Reshaping a minibinder for a Pedobacter DUF4402 protein

We began with a 71-residue minibinder that laid its single strand between strands of its target, a DUF4402 domain-containing protein from Pedobacter, and rested two helices on the surface nearby. Every structure and binding outcome here was predicted by computer, and none was measured.

The target sequence: MKYLYLSILFFCFFIRTNAQPAAPSPCTALGTEARNKLTVVSEGTLNFTLGTLNSFETGQTYSNNIRLNVLSRDSKYRVYVAAELSLAGSPSTAIPLTNFQVQTALVGTNPQNRITVSNLTLSGAYQQFVQRTNVTGTAADVFDLTVKLSGMNTYTQAPGNYILKFHYRLCHY

The starting binder: MTEIKVTIASPRTLFRQVVAAFNANKGSKPSAAESADAQARLIRMIEGSGDPELLRRAERFYEIYKEVASQ

The binder's strand made backbone hydrogen bonds on both sides and set Ile4, Val6 and Ile8 against hydrophobic target residues. Its helices covered the target's Leu53, Phe56 and Tyr155. Each variant was made by mutating the best design so far, so the replaced residues were always the binder's.

The first variant put tyrosine in place of Ile8, which sat in a pocket lined by the target's Leu50, Phe56, Ile95, Pro159 and Tyr162. Against the starting design, predicted binding was weaker. No reliable pose emerged, perhaps because the long ring and its hydroxyl suited the pocket poorly.

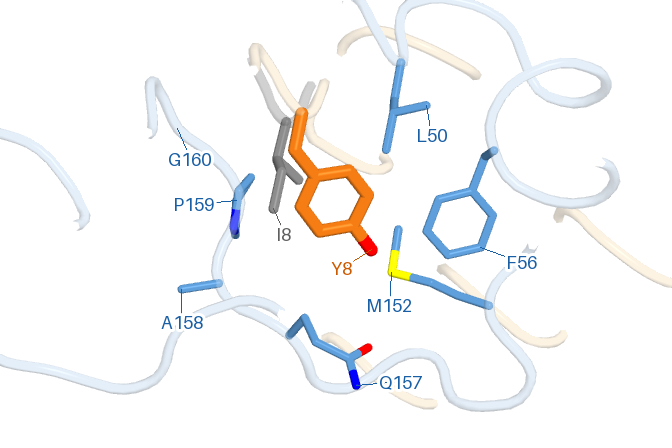
Tyrosine in place of Ile8 near target Leu50, Phe56 and Pro159, with the old side chain gray, the new one orange and the target's residues blue. Dashes in these pictures mark polar contacts in a single prediction; the discussion ignores those that don't recur across predictions.

Next came tryptophan in place of Glu3, glutamine in place of Leu14 and aspartate in place of Arg44. On the target, Glu3 had touched Ile163 and Lys165, Leu14 had touched Gly51, Thr52 and Phe56, and Arg44 had touched Tyr155. As a result of these mutations, predicted affinity was lost. The binder could not be placed with confidence, and no one mutation could be blamed.

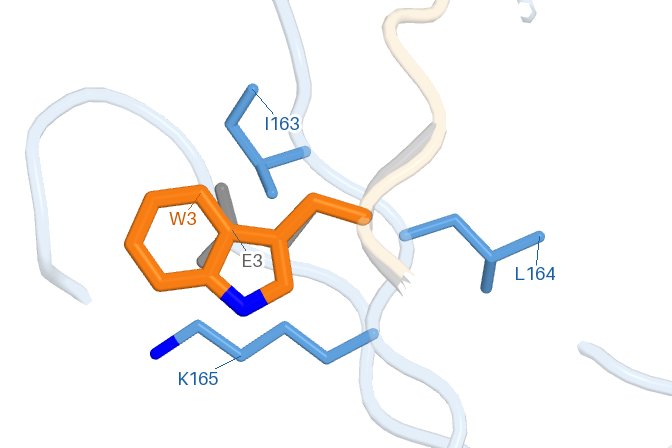
Tryptophan in place of Glu3, beside target Ile163, Leu164 and Lys165.

Another variant combined glycine in place of Met1, leucine in place of the pocket residue Ile8, phenylalanine in place of Leu14 and isoleucine in place of Met45. Met1 had rested on the target's Lys165, while Leu14 and Met45 shared its Phe56. The model indicated improved binding, and all four were carried forward. Leu8 kept the pocket contacts, and Phe14 spanned the target's Thr52, Leu53, Phe56 and Tyr155. Ile45 retained only Tyr155, and Gly1 merely grazed the target. The ring's wider coverage may have helped, though this variant did not isolate it.

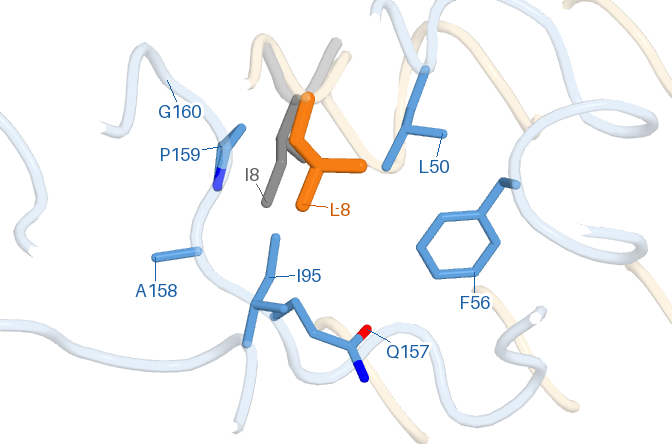
Leucine in place of Ile8, among target Leu50, Phe56, Ile95 and Pro159.

Then came phenylalanine in place of Ile4, aspartate in place of Ser28 and phenylalanine in place of Tyr65. Only Ile4 had steadily touched the target, at Leu46, Phe48, Val147, Leu164 and Phe166. The combination was expected to weaken binding and was dropped. Phe4 kept those neighbours and added the target's Asn65 and Ile66, so the contacts did not explain the loss.

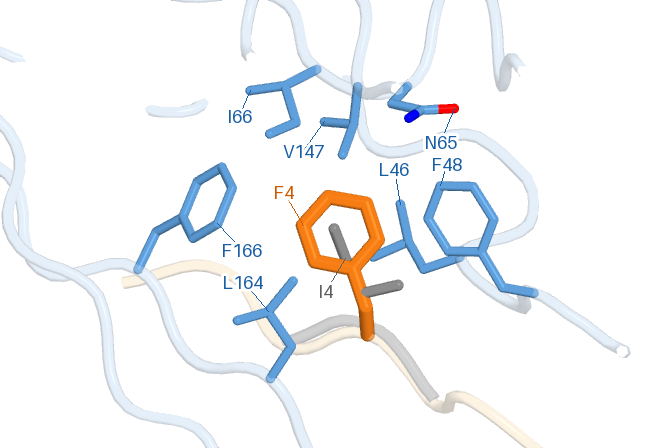
Phenylalanine in place of Ile4, among target Leu46, Phe48, Ile66 and Phe166.

The next variant had aspartate in place of Thr7, asparagine in place of Leu8, alanine in place of Glu47 and leucine in place of Gly48. Thr7 had hydrogen-bonded to the target's Asn161, and Leu8 had filled the pocket. Glu47 had no steady partner, and Gly48 brushed the target's loop around Tyr155. Compared with the best design so far, predicted binding was far weaker, with no dependable pose. A polar amide in the hydrophobic pocket was one plausible cause.

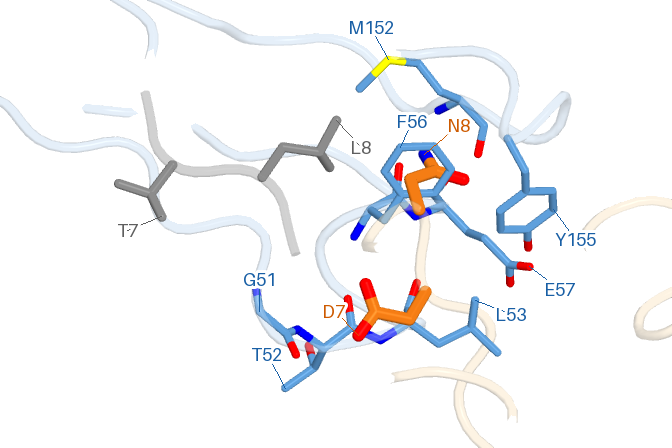
Asparagine in place of Leu8 and aspartate in place of Thr7, laid onto the earlier design's pose, with target Leu53, Phe56 and Tyr155.

After that came aspartate in place of Ala9, tyrosine in place of Arg44 and leucine in place of Ile45. Ala9 had lain against the target's Gly51, Arg44 had formed a salt bridge with its Glu57, and Ile45 had touched its Tyr155. With these mutations, a great deal of predicted affinity was lost. The pose was uncertain, so the removed salt bridge was only a suspect.

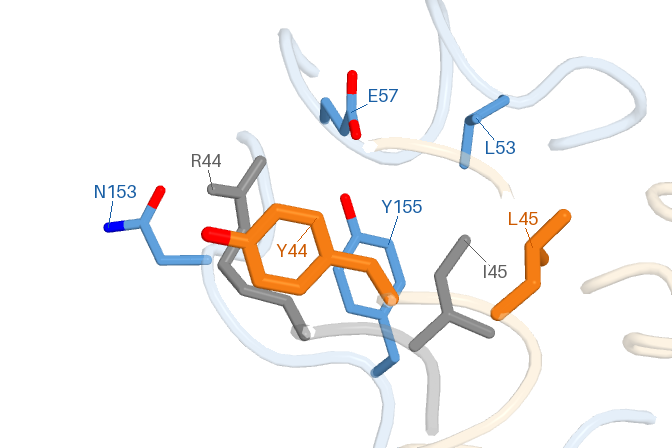
Tyrosine in place of Arg44 and leucine in place of Ile45, near target Leu53, Glu57 and Tyr155.

A single mutation put glutamine in place of Glu3, which lay against the target's Ile163 and formed a salt bridge with its Lys165. The model indicated essentially unaltered binding, and glutamate stayed. Gln3 touched both neighbours without the charge pair, suggesting that this salt bridge contributed little.

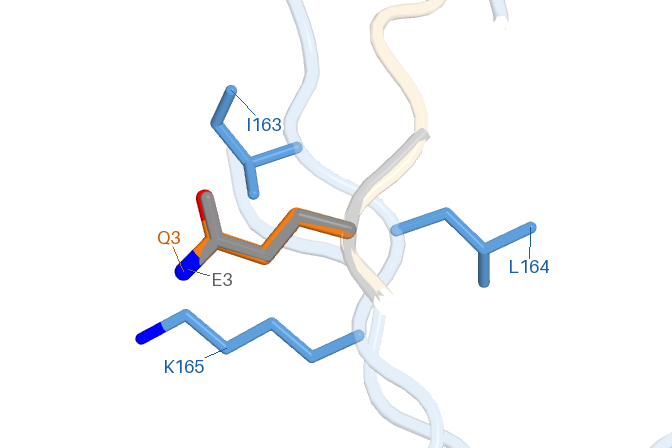
Glutamine in place of Glu3, beside target Ile163 and Lys165.

Aspartate in place of Ala9 was then tried alone. The alanine had touched the target's Gly51 and made a backbone hydrogen bond with its Leu50. This mutation was expected to weaken binding. Asp9 preserved both interactions, while Leu8 lost the target's Tyr162 and Phe14 gained its Gly51. A charge so close to the target's backbone may have been costly, or may have shifted the neighbouring leucine.

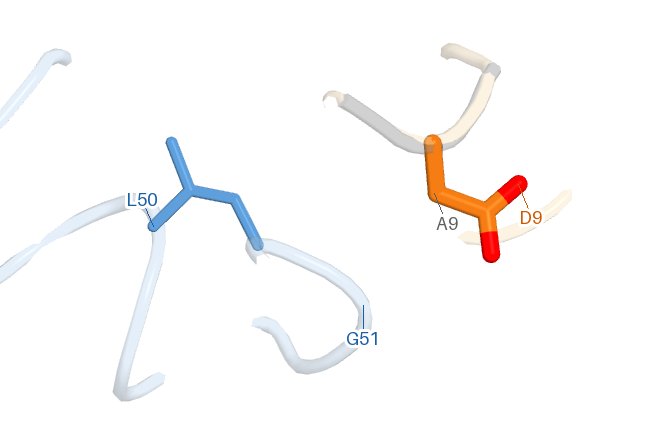
Aspartate in place of Ala9, beside target Leu50 and Gly51.

Next were isoleucine in place of Pro11, leucine in place of Arg41 and isoleucine in place of Gly48. Pro11 and Gly48 had only skimmed the target around Tyr155, whereas Arg41 had touched its Leu53 and paired with its Glu57. Against the best design so far, modelled binding was far weaker, and no trustworthy pose was found. Losing the salt bridge could have mattered, as could replacing proline and glycine, which both shape the backbone.

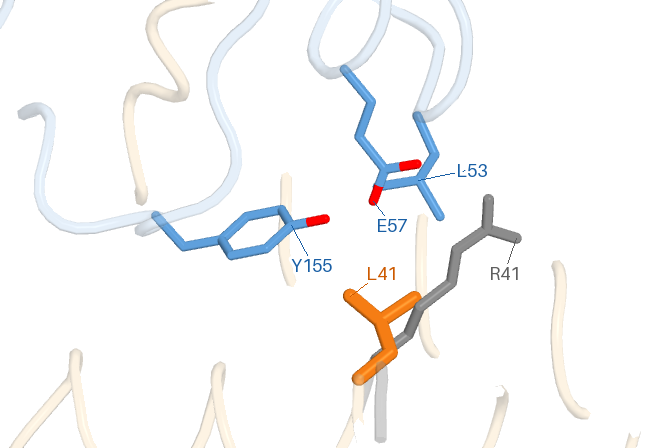
Leucine in place of Arg41, laid onto the earlier design's pose, near target Leu53, Glu57 and Tyr155.

Back in the pocket formed around the target's Leu50, Phe56, Ile95 and Tyr162, a variant put lysine in place of Leu8. As a result, predicted affinity was lost. Lys8 hydrogen-bonded to the backbone of the target's Gln157 but gave up Ile95 and Tyr162. The new bond probably could not repay the lost packing and the cost of bringing a charge into oily surroundings.

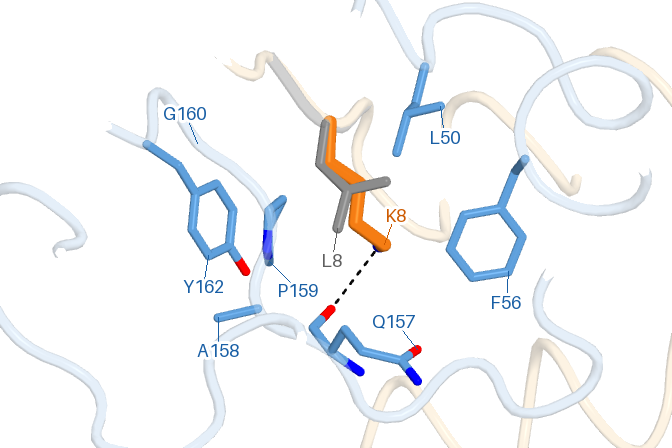
Lysine in place of Leu8, among target Leu50, Phe56, Gln157 and Tyr162.

The same pocket then received phenylalanine in place of Leu8. The model indicated impaired binding. Phe8 kept all of leucine's partners and added the target's Ala158, so the contacts alone did not account for this. Taken with the earlier tyrosine, it suggested that an aromatic ring was the wrong size or shape here.

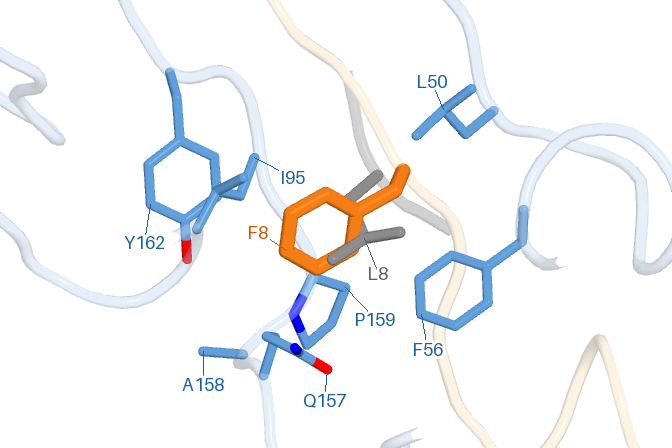
Phenylalanine in place of Leu8, among target Leu50, Phe56, Ile95 and Ala158.

The following variant put arginine in place of Glu47, a loop residue with no lasting target contact. It was expected to improve binding and was kept. Arg47 had no steady partner either, but the interface shifted. Leu8 and the backbone of Ala9 engaged the target's Tyr155, while Arg44 left that tyrosine and Leu8 left the target's Ile95. Any benefit of the charge reversal therefore seemed indirect.

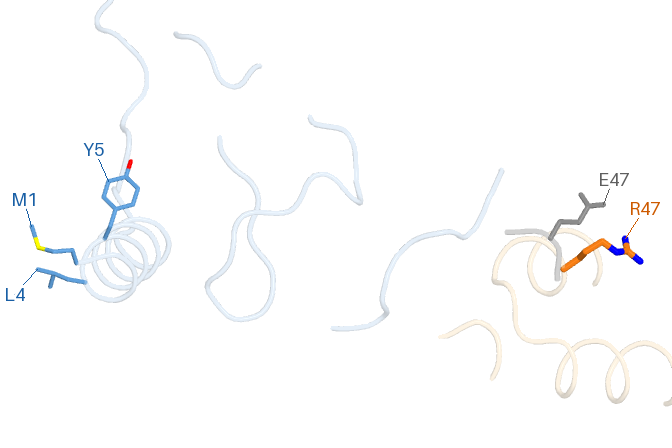
Arginine in place of Glu47, with target Met1, Leu4 and Tyr5.

Then came alanine in place of Phe14, whose ring covered the target's Gly51, Thr52, Leu53, Phe56 and Tyr155. Beside the best design so far, predicted binding was far weaker, and the binder had no convincing placement. A methyl group could hardly span that patch, and this lone mutation pointed to the ring as a major anchor.

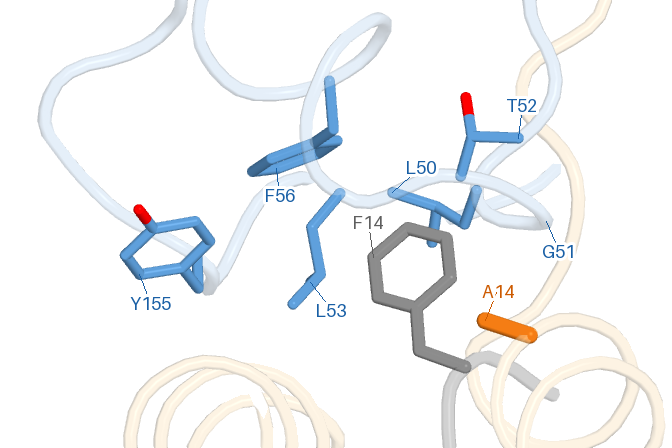
Alanine in place of Phe14, facing target Thr52, Leu53, Phe56 and Tyr155.

Another variant carried tyrosine in place of Thr7, valine in place of Leu8 and phenylalanine in place of Pro11. The old residues had met the target at Asn161, the pocket and Tyr155, respectively. Together the mutations cost a large amount of predicted affinity. Tyr7 traded the Asn161 hydrogen bond for contact with the target's Thr49, and Phe11 spread along the Tyr155 loop. Val8 kept only the target's Phe56 and Tyr162 as packing partners, while Ala9 and Phe14 lost hold of its Tyr155. An underfilled pocket and a disturbed loop were both possible causes.

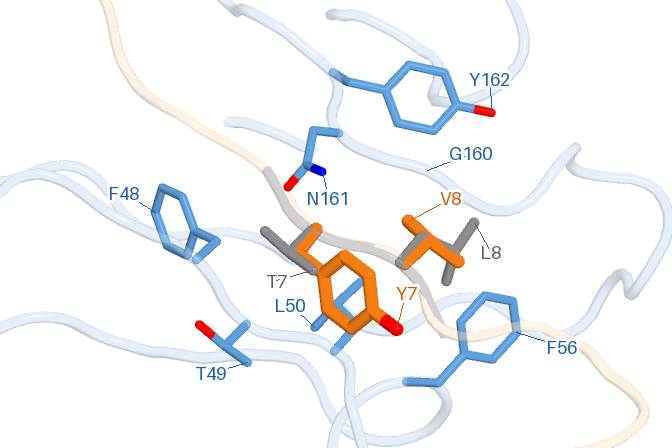
Valine in place of Leu8 and tyrosine in place of Thr7, near target Thr49, Phe56, Asn161 and Tyr162.

Phenylalanine in place of Ile4 returned, now with threonine in place of Lys5 and valine in place of Pro30. Ile4 had sat among the target's Leu46, Phe48 and Phe166, Lys5 had touched its Asn47 and Asn161, and Pro30 had no regular contact. The model indicated improved binding, and all three were retained. Phe4 again reached the target's Ile66, and Thr5 kept just the backbone bonds. Threonine's preference for strands may have helped. Since Phe4 had now appeared in both a loss and a gain, it could not take the credit alone.

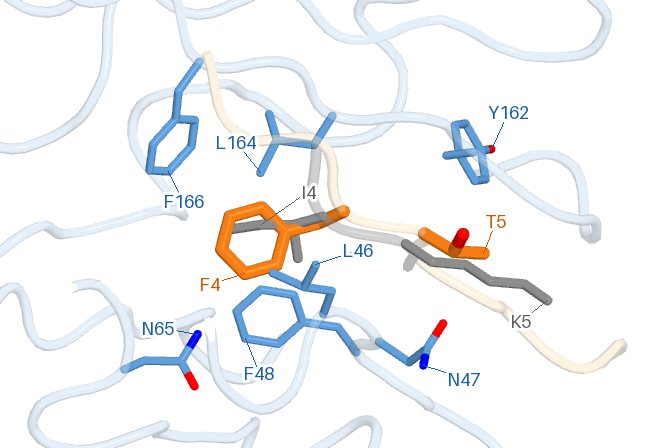
Phenylalanine in place of Ile4 and threonine in place of Lys5, near target Leu46, Asn47, Phe48 and Phe166.

Aspartate in place of Ser28 also returned, by itself, at a loop position with no steady target partner. It was expected to improve binding and was carried forward. Asp28 stayed off the interface, and small shifts elsewhere, including Leu42 meeting the target's Leu53, did not explain the gain. This cast suspicion on phenylalanine in place of Tyr65 in the earlier trio, although the surrounding design had since changed.

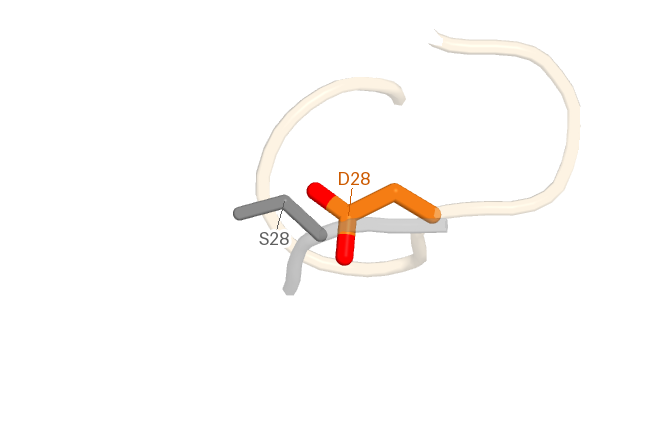
Aspartate in place of Ser28, with no target residue close enough to be drawn.

Next came isoleucine in place of Val18, alanine in place of Ser31 and methionine in place of Gln39, all helix positions without stable target contacts. Against the best design so far, predicted binding was stronger, and all three stayed. Ile18 just brushed the target's Leu53, which Leu42 no longer touched. The contacts explained little, though steadier or better-packed binder helices were a possibility.

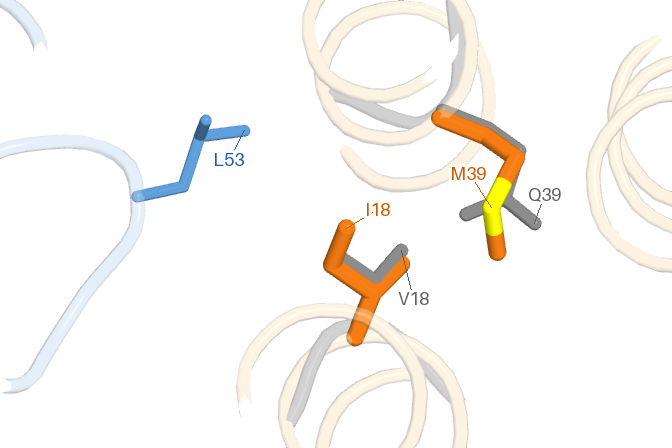
Isoleucine in place of Val18 and methionine in place of Gln39, with target Leu53.

A further variant had lysine in place of Val6, leucine in place of Phe14 and glutamate in place of Gln17. Val6 had nestled against the target's Phe48 and Phe100, Phe14 had covered the patch around its Phe56, and Gln17 had hydrogen-bonded to its Gly51 backbone. As a result, much predicted affinity was lost, and no reliable pose remained. Each mutation offered a possible reason: a buried charge, a smaller anchor or a missing hydrogen-bond donor.

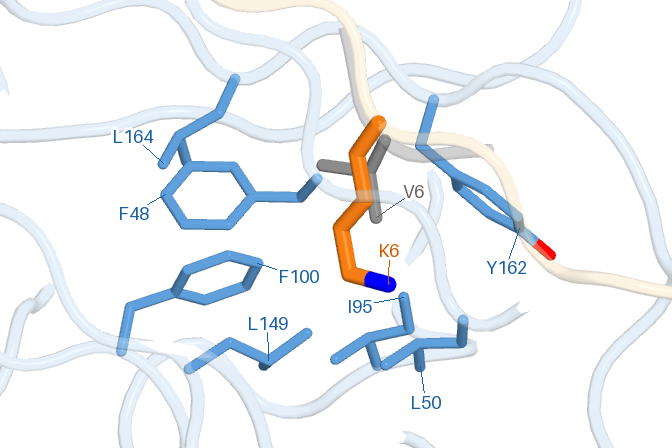
Lysine in place of Val6, among target Phe48, Phe100, Tyr162 and Leu164.

The best design overall was thus the one that added Ile18, Ala31 and Met39 to the previously retained Gly1, Phe4, Thr5, Leu8, Phe14, Asp28, Val30, Ile45 and Arg47. It was predicted to bind far better than the start, with a confidently modelled interface.

Its sequence: GTEFTVTLASPRTFFRQIVAAFNANKGDKVAAAESADAMARLIRIIRGSGDPELLRRAERFYEIYKEVASQ

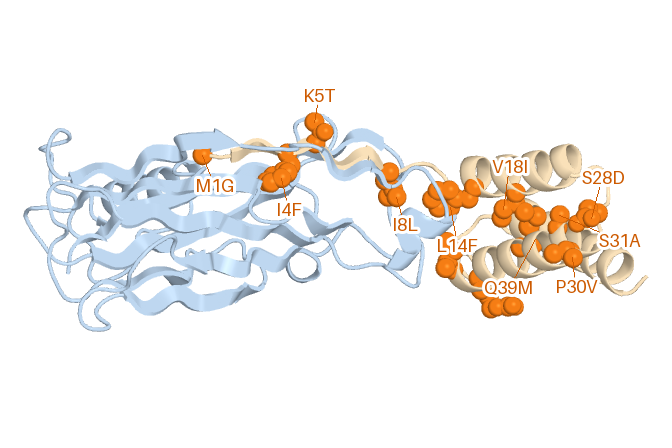
The whole final complex, with the target pale blue, the binder pale orange and the side chains that differ from the start as orange spheres.

So what did this target want? The predictions favored a binder strand, from Thr2 to Ala9, hydrogen-bonded along both edges and presenting hydrophobic side chains at positions 4, 6 and 8. Position 4 accommodated isoleucine or phenylalanine, and position 6 kept valine. Position 8 favored a medium aliphatic residue such as leucine, while position 3 did not need its charge.

On the binder's helices, the predictions favored phenylalanine at position 14, across the target's Leu53, Phe56 and Tyr155. The best design supported it with Ile45 on the same patch, Gln17 bonded to the target's backbone and Arg41 paired with its Glu57, though none of these three was tested alone. Arg47 and Asp28 each improved predicted binding without steadily touching the target. The things to avoid, by these predictions, were a ring or a lysine at position 8, probably a smaller or polar residue there too, aspartate at position 9, and a small side chain at position 14.